Student: The target is the HPt domain-containing protein from Eubacteriales, and the binder is a nanobody.
Target sequence: MGLFEDLKQLDVDVDGGLKRIGGNEGLYKRLLNTFVKAMKAQQISPDFNTSDYEDVKEKAHAIKGTSGNLSITPVFEAYSQIMDLLRAEKPEEANEVLKKIIPVQDEIIACIEKYAE
Starting nanobody, numbered sequentially along the chain: QVQLVESGGGLVQAGGSLRLSCAASRSISSFILIGWYRQAPGKQRELVADIDLDGDPHYADSVKGRFTIARDNAKNTAYLQMNSLKPEDTAVYYCNAFTIDSETFNLWGQGTQVTVSS

Predicted structure:
């Protein structure tokens, strides 16, 4: 039981992510570690200020981009929705999506960190 | 389009040093991983070193202790300091970067020749 099989159980498109970088597993693992760092640096509180959320838009944009490039599908889809809602000036609805994805993204992060040790 | 331009290659005697630069045409603050690969004639391209957005480096075993990678986000440049060069370090060195931008996720430079004479 390895990192890639555990990530597939969490709906990460590992095969797609490997294909995007030419099948280099070591490189994909290093990129997954950078994703964890980006997630920690760009954390968005589920109680963010819905009257002033430009910083949240910046963070959500970065998470969407990184997760999409690495084929971390559940996170990419959730943050795509969050970005669409923030651009539509619906921050309360974006927050509801954020609350739902946090436990999922935390499981993915924990999975990657388990194998980085 | 983001472009990577390598410089600093050349001819050097064994035991010498060179410093490679990789200048990006746009900000590298969004580069999640940037580094160098090398390819000697008749061999496959291999990783030399890369450095992530936190400044944490990774090195191939063959260069550990001799090469140092750094990034300078203010200058949009990554550097590879190569010390104690050996003839087996002779190769074309390619800058490589990964970004958060889906249009330019995986970027390659054109390469710079490093030749280490005996």
């Amino acid at each position: 039981m390895g990192l890639f099989e555990d990530l597939k159980q969490l709906d990460v498109d590992v095969d797609g992510g490997l294909k995007r970088i030419g099948g280099n597993e070591g490189l994909y693992k290093r990129l997954l570690n950078t994703f964890v760092k980006a997630m920690k640096a760009q954390q968005i509180s589920p109680d963010f200020n819905t009257s002033d959320y430009e910083d949240v838009k910046e963070k959500a944009h970065a998470i969407k981009g990184t997760s999409g490039n690495l084929s971390i599908t559940p996170v990419f889809e959730a943050y795509s929705q969050i970005m669409d809602l923030l651009r539509a000036e619906k921050p309360e609805e974006a927050n509801e999506v954020l609350k739902k994805i946090i436990p999922v993204q935390d499981e993915i992060i924990a999975c990657i960190e388990k194998y980085a040790e | 389009q983001v472009q990577l331009v390598e410089s600093g290659g050349g001819l050097v005697q064994a035991g010498g040093s060179l410093r490679l630069s990789c200048a990006a045409s746009r900000s590298i603050s969004s580069f999640i991983l940037i580094g160098w690969y090398r390819q000697a004639p008749g061999k496959q391209r291999e990783l030399v070193a890369d450095i992530d957005l936190d400044g944490d480096p990774h090195y191939a075993d063959s260069v550990k202790g001799r090469f140092t990678i750094a990034r300078d986000n203010a200058k949009n440049t990554a550097y590879l300091q190569m010390n104690s060069l050996k003839p087996e370090d002779t190769a074309v060195y390619y800058c490589n970067a990964f970004t958060i931008d889906s249009e330019t996720f995986n970027l390659w430079g054109q390469g710079t020749q490093v030749t280490v004479s005996s």
Structures and outcomes here are all computed, not measured: they are what a structure prediction model expects, and real binding may differ.

Student: The first trial makes two mutations, I32V in CDR1 and D50G in CDR2. In the starting design, the binder's Ile32 sits against the target's Leu31, and its Asp50 forms a salt bridge with the target's Arg30. Keep or toss, binding-wise?

Tutor: Toss; binding is predicted to worsen greatly, so the starting design stays the reference. The model gives no placement of the variant that can be trusted, so new contacts can't be read. Glycine has no charge to offer Arg30, which probably hurts, but the trial doesn't separate the two mutations.

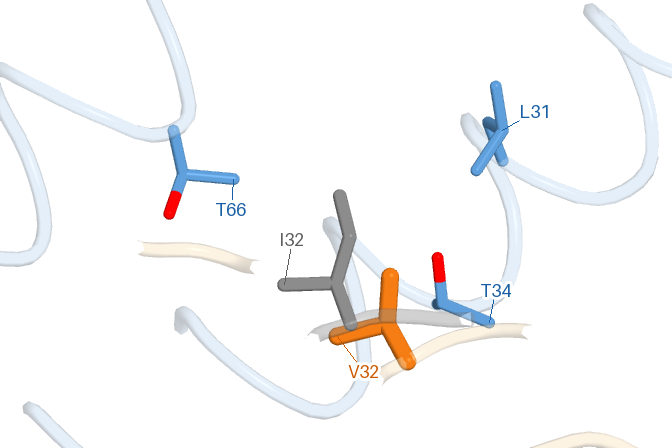
Close-up of I32V, with the old side chain gray, the new one orange, and the target's Leu31, Thr34 and Thr66 blue. Here and below, any dashes link polar atoms that lie close in one sampled model; only those that persist from model to model count as bonds in the text.

Student: Next is L33Y, also in CDR1. Leu33 rests against the target's Leu31. Where does the L33Y variant land relative to the reference?

Tutor: Below it, by prediction, so the reference is unchanged. Tyr33 reaches both Leu27 and Leu31 of the target, but two neighbours lose out: the binder's Ile32 leaves Leu31, and its Phe105 leaves Ile21. Perhaps the bulkier tyrosine disturbs the side chains around it.

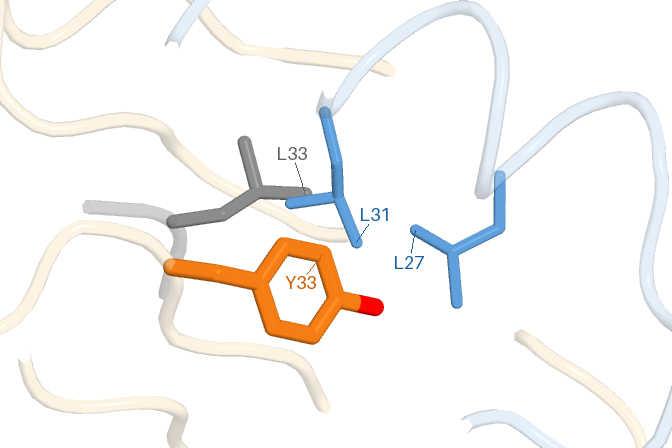
Close-up of L33Y, with the target's Leu27 and Leu31.

Student: Now L53F in CDR2. Leu53 makes only slight contact with the target's Thr34. I'm worried this mutation might wreck binding. Should I be?

Tutor: No, it is predicted to enhance it, and this variant becomes the reference. Phe53 lies against the target's Thr34, Lys37 and Ala38. Elsewhere, the binder's Leu33 now meets Arg30, and the backbone of Asp56 hydrogen-bonds to Arg30. In exchange, Asp54 loses its contact and salt bridge with Lys37, and His58 loses its packing against Arg30. The likely gain is the larger nonpolar surface of phenylalanine.

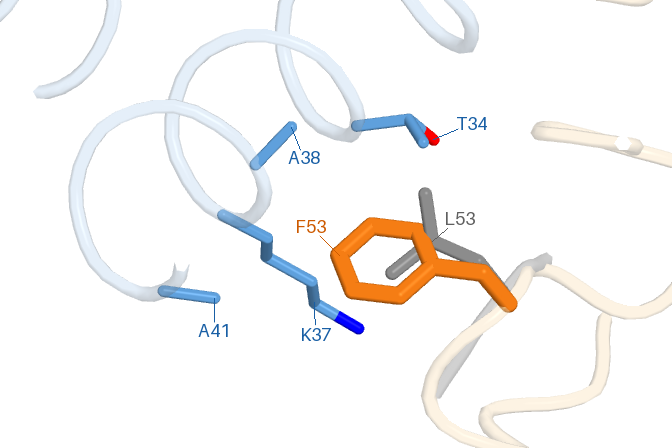
Close-up of L53F, with the target's Thr34, Lys37, Ala38 and Ala41.

Student: Against that new reference, the next trial pairs H58D in CDR2 with F105Q in CDR3. His58 just grazes the target's Arg30, while Phe105 packs against Ile21 and Asn69. Keep or toss?

Tutor: Toss; predicted binding is far worse. Asp58 still only grazes Arg30, and Gln105 has no lasting contact with the target. Two gains don't rescue the variant: the binder's Tyr37 hydrogen-bonds to the target's Asn24, and its Phe98 reaches Ile21. Polar glutamine is probably a poor partner for Ile21, though the blame can't be divided between the two mutations.

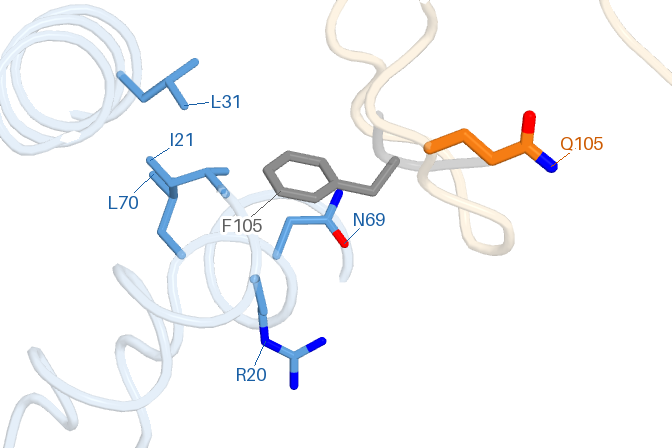
Close-up of F105Q, with the target's Arg20, Ile21, Leu31, Asn69 and Leu70.

Student: The next trial combines F53L with T99I in CDR3. Phe53 covers the target's Thr34, Lys37 and Ala38, and Thr99 uses its backbone to hydrogen-bond to Asn69. Where does this variant land relative to the reference?

Tutor: Far below it, according to the model; the reference holds. Leu53 keeps only Thr34, and Ile99 brushes Asn69 without the hydrogen bond. Leu33 and the backbone of Asp56 both lose Arg30, and Phe105 loses Ile21. Asp54 does regain its contact and salt bridge with Lys37, and His58 hydrogen-bonds to Arg30. F53L simply reverses the earlier improvement, so it likely carries part of the cost; how much T99I adds is unknown.

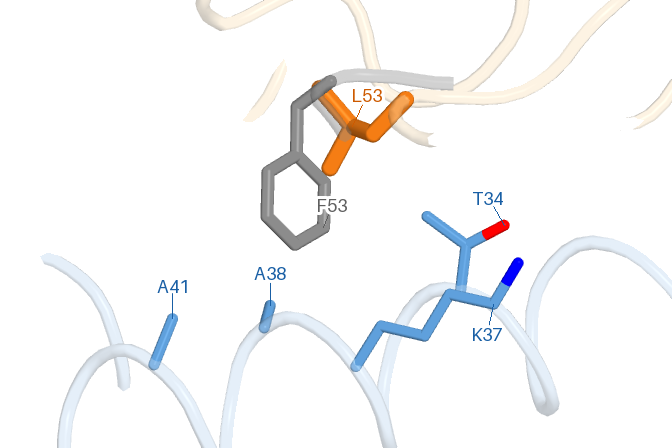
Close-up of F53L, with the target's Thr34, Lys37, Ala38 and Ala41.

Student: Next, N106M in CDR3. Asn106 has only a marginal contact with the target's Arg20. Should I worry that this mutation wrecks binding?

Tutor: No, it seems to leave predicted binding about the same, and the reference is kept. Met106 has the same marginal contact with Arg20. With so little interaction before or after, there is probably little to gain or lose.

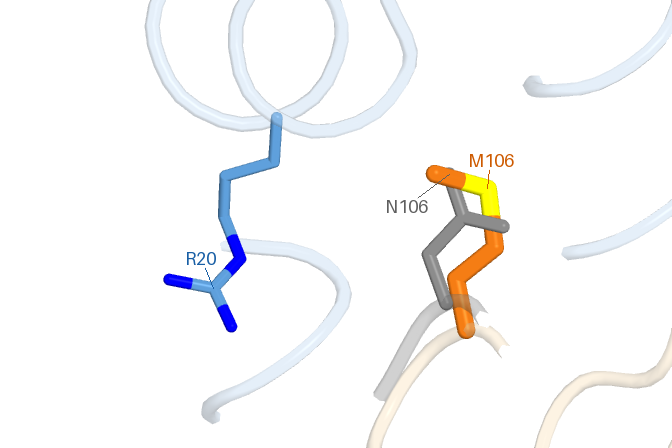
Close-up of N106M, with the target's Arg20.

Student: Another pair: P57G in CDR2 and F98A in CDR3. Pro57 lightly touches the target's Arg30, and Phe98 nestles against Leu27 and Leu31. Keep or toss?

Tutor: Toss; the model expects much worse binding. Gly57 has no stable contact, and Ala98 holds on to Leu31 but not Leu27. Other binder residues pick up contacts: Tyr37 hydrogen-bonds to Asn24, Asp50 packs against Arg30, and Phe105 reaches Leu31. Alanine is much smaller than phenylalanine and likely leaves the target's leucines poorly covered, but P57G came along too, so the cause isn't isolated.

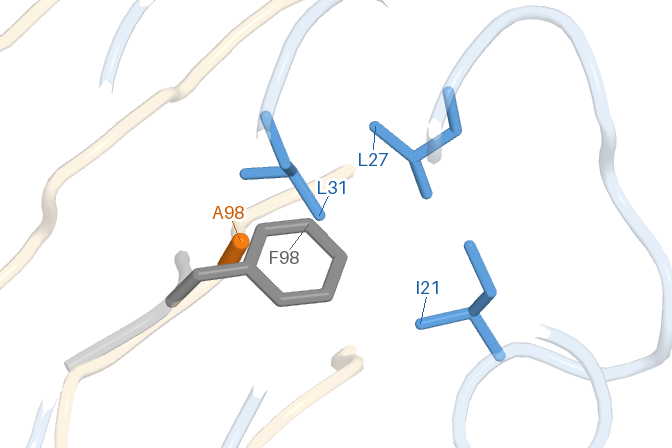
Close-up of F98A, with the target's Ile21, Leu27 and Leu31.

Student: Back to CDR1 with I32Y. In the reference, Ile32 packs against the target's Thr34. Where does the I32Y variant land?

Tutor: About on par, by prediction, so the reference stays. Tyr32 contacts Leu31, Thr34 and Thr66 of the target, and the binder's Ile100 also gains Thr66. The contacts don't explain why this larger footprint brings no predicted benefit.

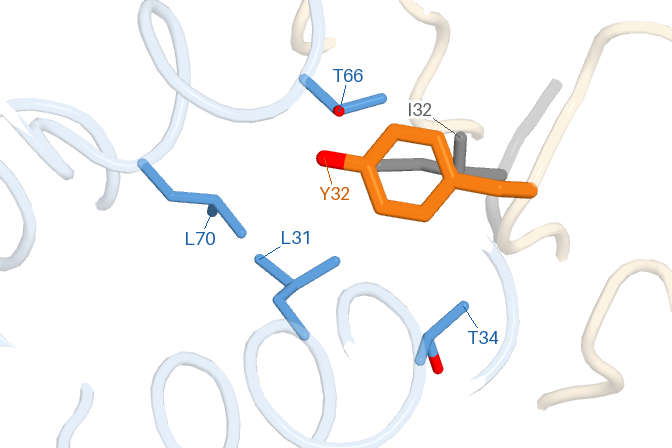
Close-up of I32Y, with the target's Leu31, Thr34, Thr66 and Leu70.

Student: Then I100T in CDR3. The backbone of Ile100 hydrogen-bonds to the target's Asn69. I'm worried about losing that. Should I be?

Tutor: No, predicted binding is essentially unaffected, and the reference doesn't change. The hydrogen bond does disappear, leaving Thr100 with faint contacts to Gly65, Thr66 and Asn69. Nothing in the contacts shows what makes up for the loss.

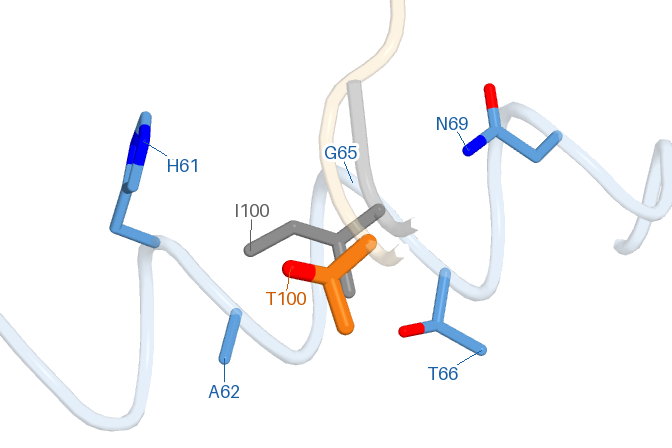
Close-up of I100T, with the target's His61, Ala62, Gly65, Thr66 and Asn69.

Student: Next, D56N in CDR2. Asp56 does two jobs: its backbone hydrogen-bonds to the target's Arg30, and its side chain forms a salt bridge with Lys37. Keep or toss?

Tutor: Toss; binding is predicted to be far worse. Asn56 only skims Lys37. Asp54 takes up a salt bridge with Lys37, and His58 both packs against Arg30 and hydrogen-bonds to it, yet Leu33 loses Arg30 and the backbone of Ile100 loses Asn69. This is a single mutation, so the drop belongs to it. The likely reason is the lost negative charge, since asparagine is neutral and can't form a salt bridge with Lys37.

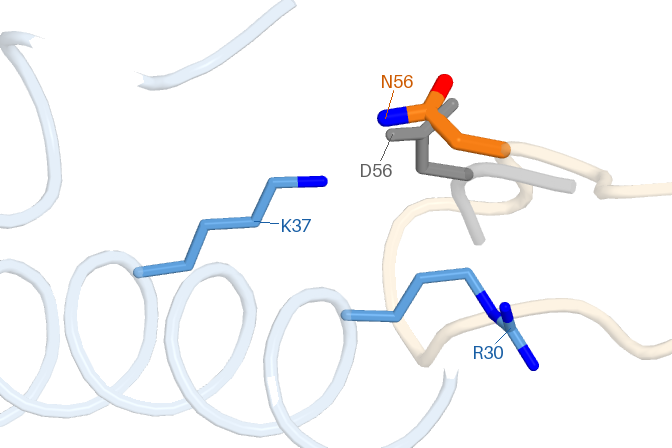
Close-up of D56N, with the target's Arg30 and Lys37.

Student: Now F53E. Phe53 still packs against the target's Thr34, Lys37 and Ala38. Where does the F53E variant land relative to the reference?

Tutor: Well below it, the model predicts, so the reference stands. Glu53 keeps Thr34 but loses Lys37 and Ala38. Asp54 regains its contact and salt bridge with Lys37, and His58 hydrogen-bonds to Arg30, while Leu33 and the backbone of Asp56 let go of Arg30. A charged side chain is probably a poor substitute for a nonpolar ring here, even with a lysine nearby.

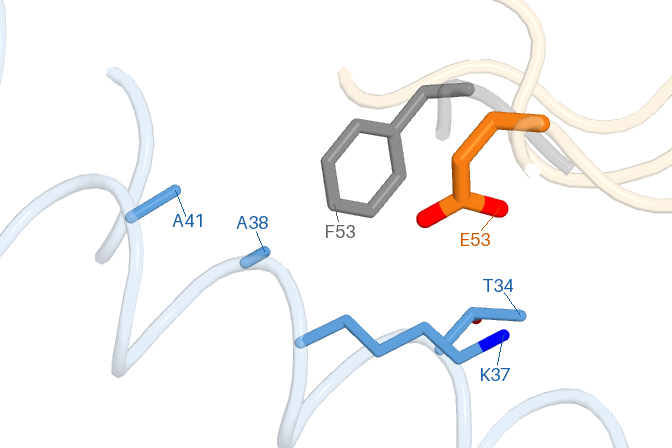
Close-up of F53E, with the target's Thr34, Lys37, Ala38 and Ala41.

Student: Next, H58L. His58 has only a light contact with the target's Arg30. Is this one likely to wreck binding?

Tutor: No, it is predicted to improve it, and this variant becomes the new reference. Leu58 packs firmly against Arg30. Asp56 adds a salt bridge with Arg30, Phe98 reaches Ile21, and Phe105 reaches Leu70. Nonpolar leucine probably suits the carbon-rich part of arginine's long side chain.

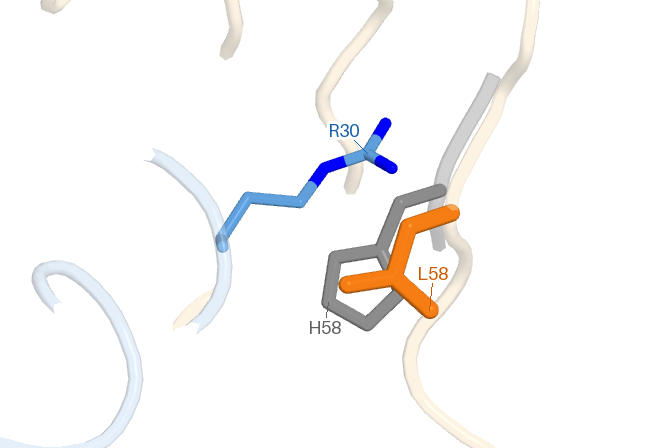
Close-up of H58L, with the target's Arg30.

Student: With Leu58 in place, the next trial is F53S. Phe53 has the same three target partners, Thr34, Lys37 and Ala38. Keep or toss?

Tutor: Toss; predicted binding worsens. Ser53 has no dependable contact with the target. Asp54 gains a salt bridge with Lys37, but Asp56 loses its own with Arg30. Serine is probably too small and polar to replace the ring.

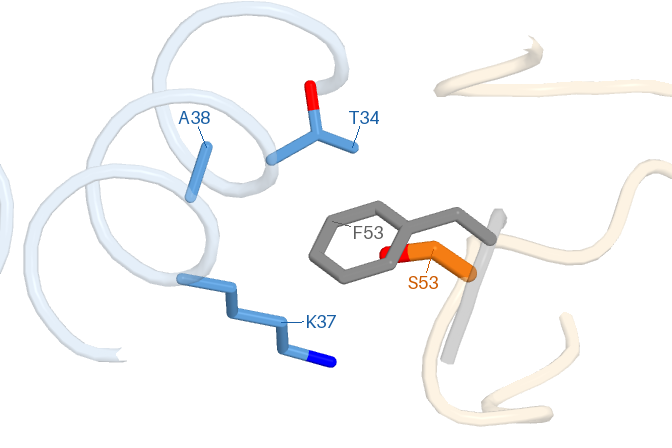
Close-up of F53S, with the target's Thr34, Lys37 and Ala38.

Student: Then F53R and L58Y together. Phe53 covers the target's Thr34, Lys37 and Ala38, and Leu58 packs against Arg30. Where does this variant land?

Tutor: Far below the reference, by prediction, and the reference is retained. The modelled placement is too uncertain to give new contacts. An arginine at 53 would bring positive charge towards Lys37, which likely hurts, but L58Y can't be cleared or blamed separately.

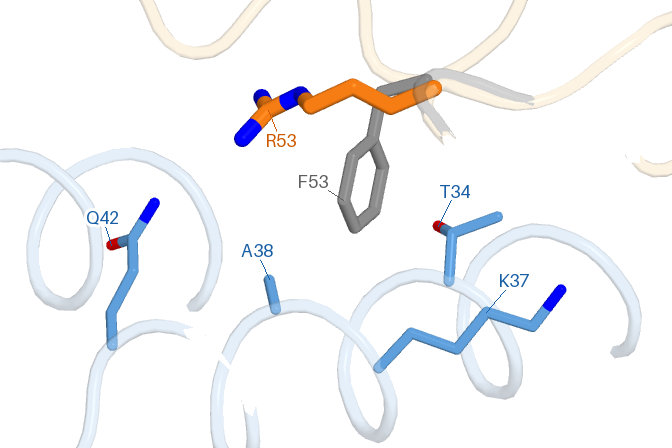
Close-up of F53R, with the target's Thr34, Lys37, Ala38 and Gln42.

Student: Next come D54Q in CDR2 and F105Y in CDR3. Asp54 makes slight contact with the target's Lys37, and Phe105 packs against Ile21, Asn69 and Leu70. I'm worried the pair might wreck binding. Should I be?

Tutor: No, the pair is predicted to enhance it, and the variant becomes the reference. Gln54 now packs against Lys37. Tyr105 keeps Ile21 and Asn69 but not Leu70, Asn106 gains Ile21, and Asp56 gives up its salt bridge with Arg30. Tyrosine probably works at 105 because it keeps an aromatic ring, but which mutation brings the improvement isn't known.

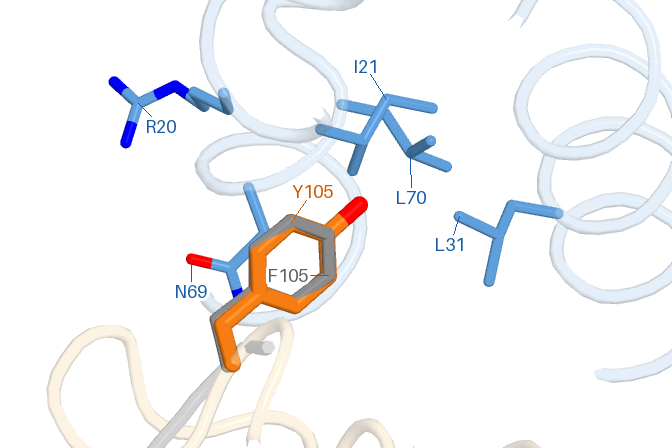
Close-up of F105Y, with the target's Arg20, Ile21, Leu31, Asn69 and Leu70.

Student: Against this reference, the next trial is L33I with D50S. Leu33 packs against the target's Arg30 and Leu31, and Asp50 has its salt bridge with Arg30. Keep or toss?

Tutor: Toss; the prediction is much worse binding. Once more, the model has no reliable placement, so the new contacts are unknown. Serine carries no charge to pair with Arg30, a likely part of the problem, though L33I may contribute.

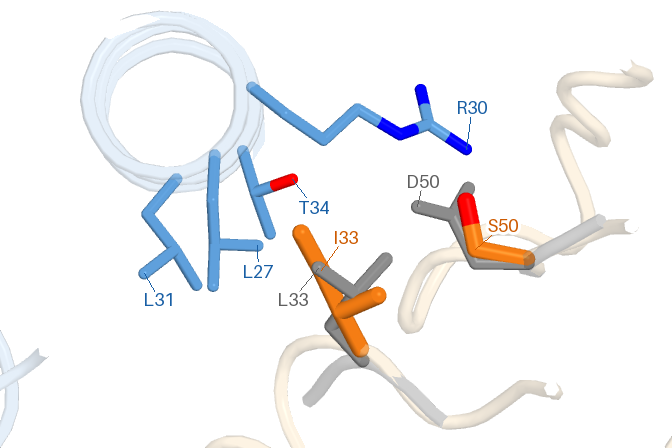
Close-up of L33I and D50S, with the variant laid onto the earlier design's pose and the target's Leu27, Arg30, Leu31 and Thr34.

Student: Now P57R alone. Pro57 is in slight contact with the target's Arg30. Where does the P57R variant land relative to the reference?

Tutor: Below it, the model expects, so the reference remains. Arg57 touches Arg30 just as slightly. Ile32 gains Thr34 and Asp56 regains a salt bridge with Arg30, but Asn106 loses Ile21. Placing one positive charge near another is the probable drawback.

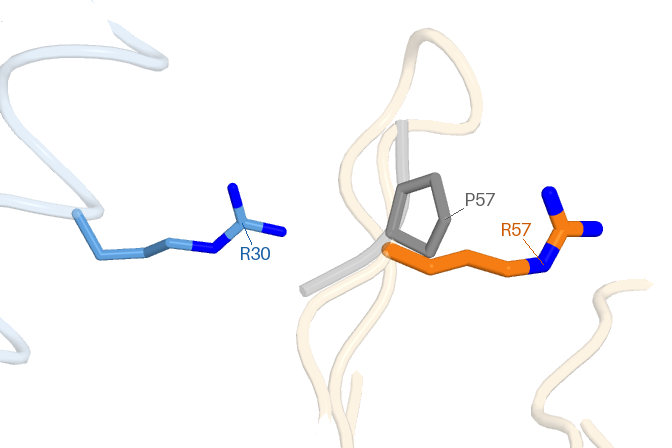
Close-up of P57R, with the target's Arg30.

Student: Next, D50K and D52N, both in CDR2. Asp50 forms a salt bridge with the target's Arg30, and Asp52 forms one with Lys37. Should I be worried about this pair?

Tutor: Yes, binding is predicted to worsen greatly, and the reference is kept. No confident placement emerges, so there are no new contacts to describe. Lysine at 50 would set positive against positive at Arg30, a likely cause, but the share due to D52N is unknown.

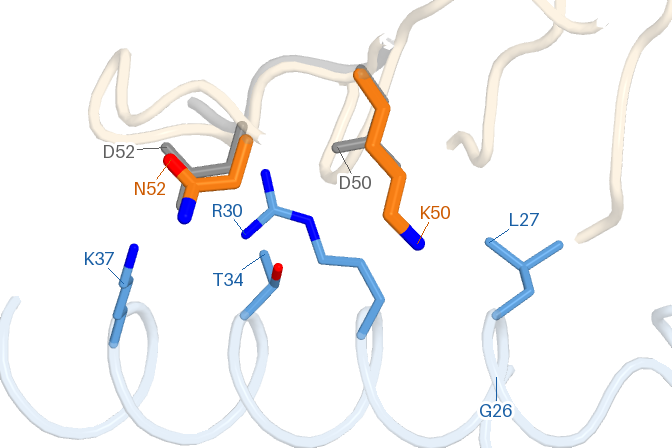
Close-up of D52N and D50K, with the variant laid onto the earlier design's pose and the target's Gly26, Leu27, Arg30, Thr34 and Lys37.

Student: So which design is the overall best?

Tutor: That was the last trial, so the reference from the D54Q and F105Y trial is the final design. It carries L53F, D54Q, H58L and F105Y, and its predicted binding is far better than the start's.
Final nanobody: QVQLVESGGGLVQAGGSLRLSCAASRSISSFILIGWYRQAPGKQRELVADIDFQGDPLYADSVKGRFTIARDNAKNTAYLQMNSLKPEDTAVYYCNAFTIDSETYNLWGQGTQVTVSS

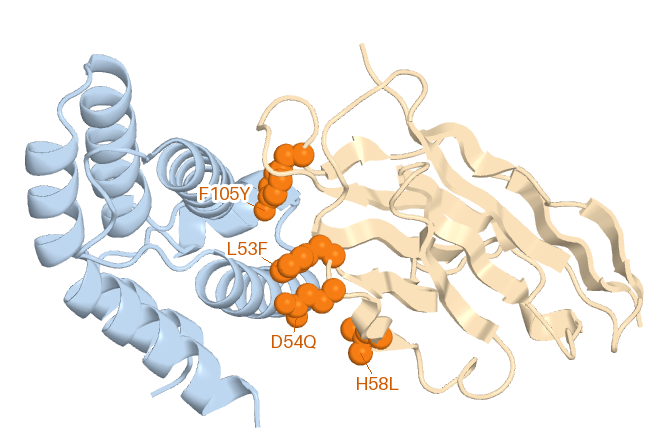
The whole final complex, with the target pale blue, the binder pale orange, and the side chains that differ from the start shown as orange spheres.

Student: What does this target want from a binder?

Tutor: The predictions favor negative charge facing the target's Arg30 and Lys37. Asp56 has the clearest support, because D56N alone is costly. Asp50 and Asp52 look important too, but they were changed only in pairs. Not every acid is needed: Gln54 is accepted alongside Tyr105.

Position 53 favors a large nonpolar ring over Thr34, Lys37 and Ala38. Phenylalanine beats leucine, serine and glutamate there, and arginine failed in a pair. Position 58 favors leucine against Arg30.

In CDR3, positions 98 and 105 appear to want aromatic side chains against the target's nonpolar patch around Ile21, Leu27 and Leu31, though alanine and glutamine were tried there only in pairs. Thr99 offers a backbone hydrogen bond to Asn69, but its value isn't isolated. In CDR1, Leu33 is preferred to tyrosine.

Positions 32, 100 and 106 look more forgiving: tyrosine, threonine and methionine, respectively, made little predicted difference, though in an earlier reference. What the predictions advise against is removing the acid at 56, adding positive charge at 57, or giving up the ring at 53.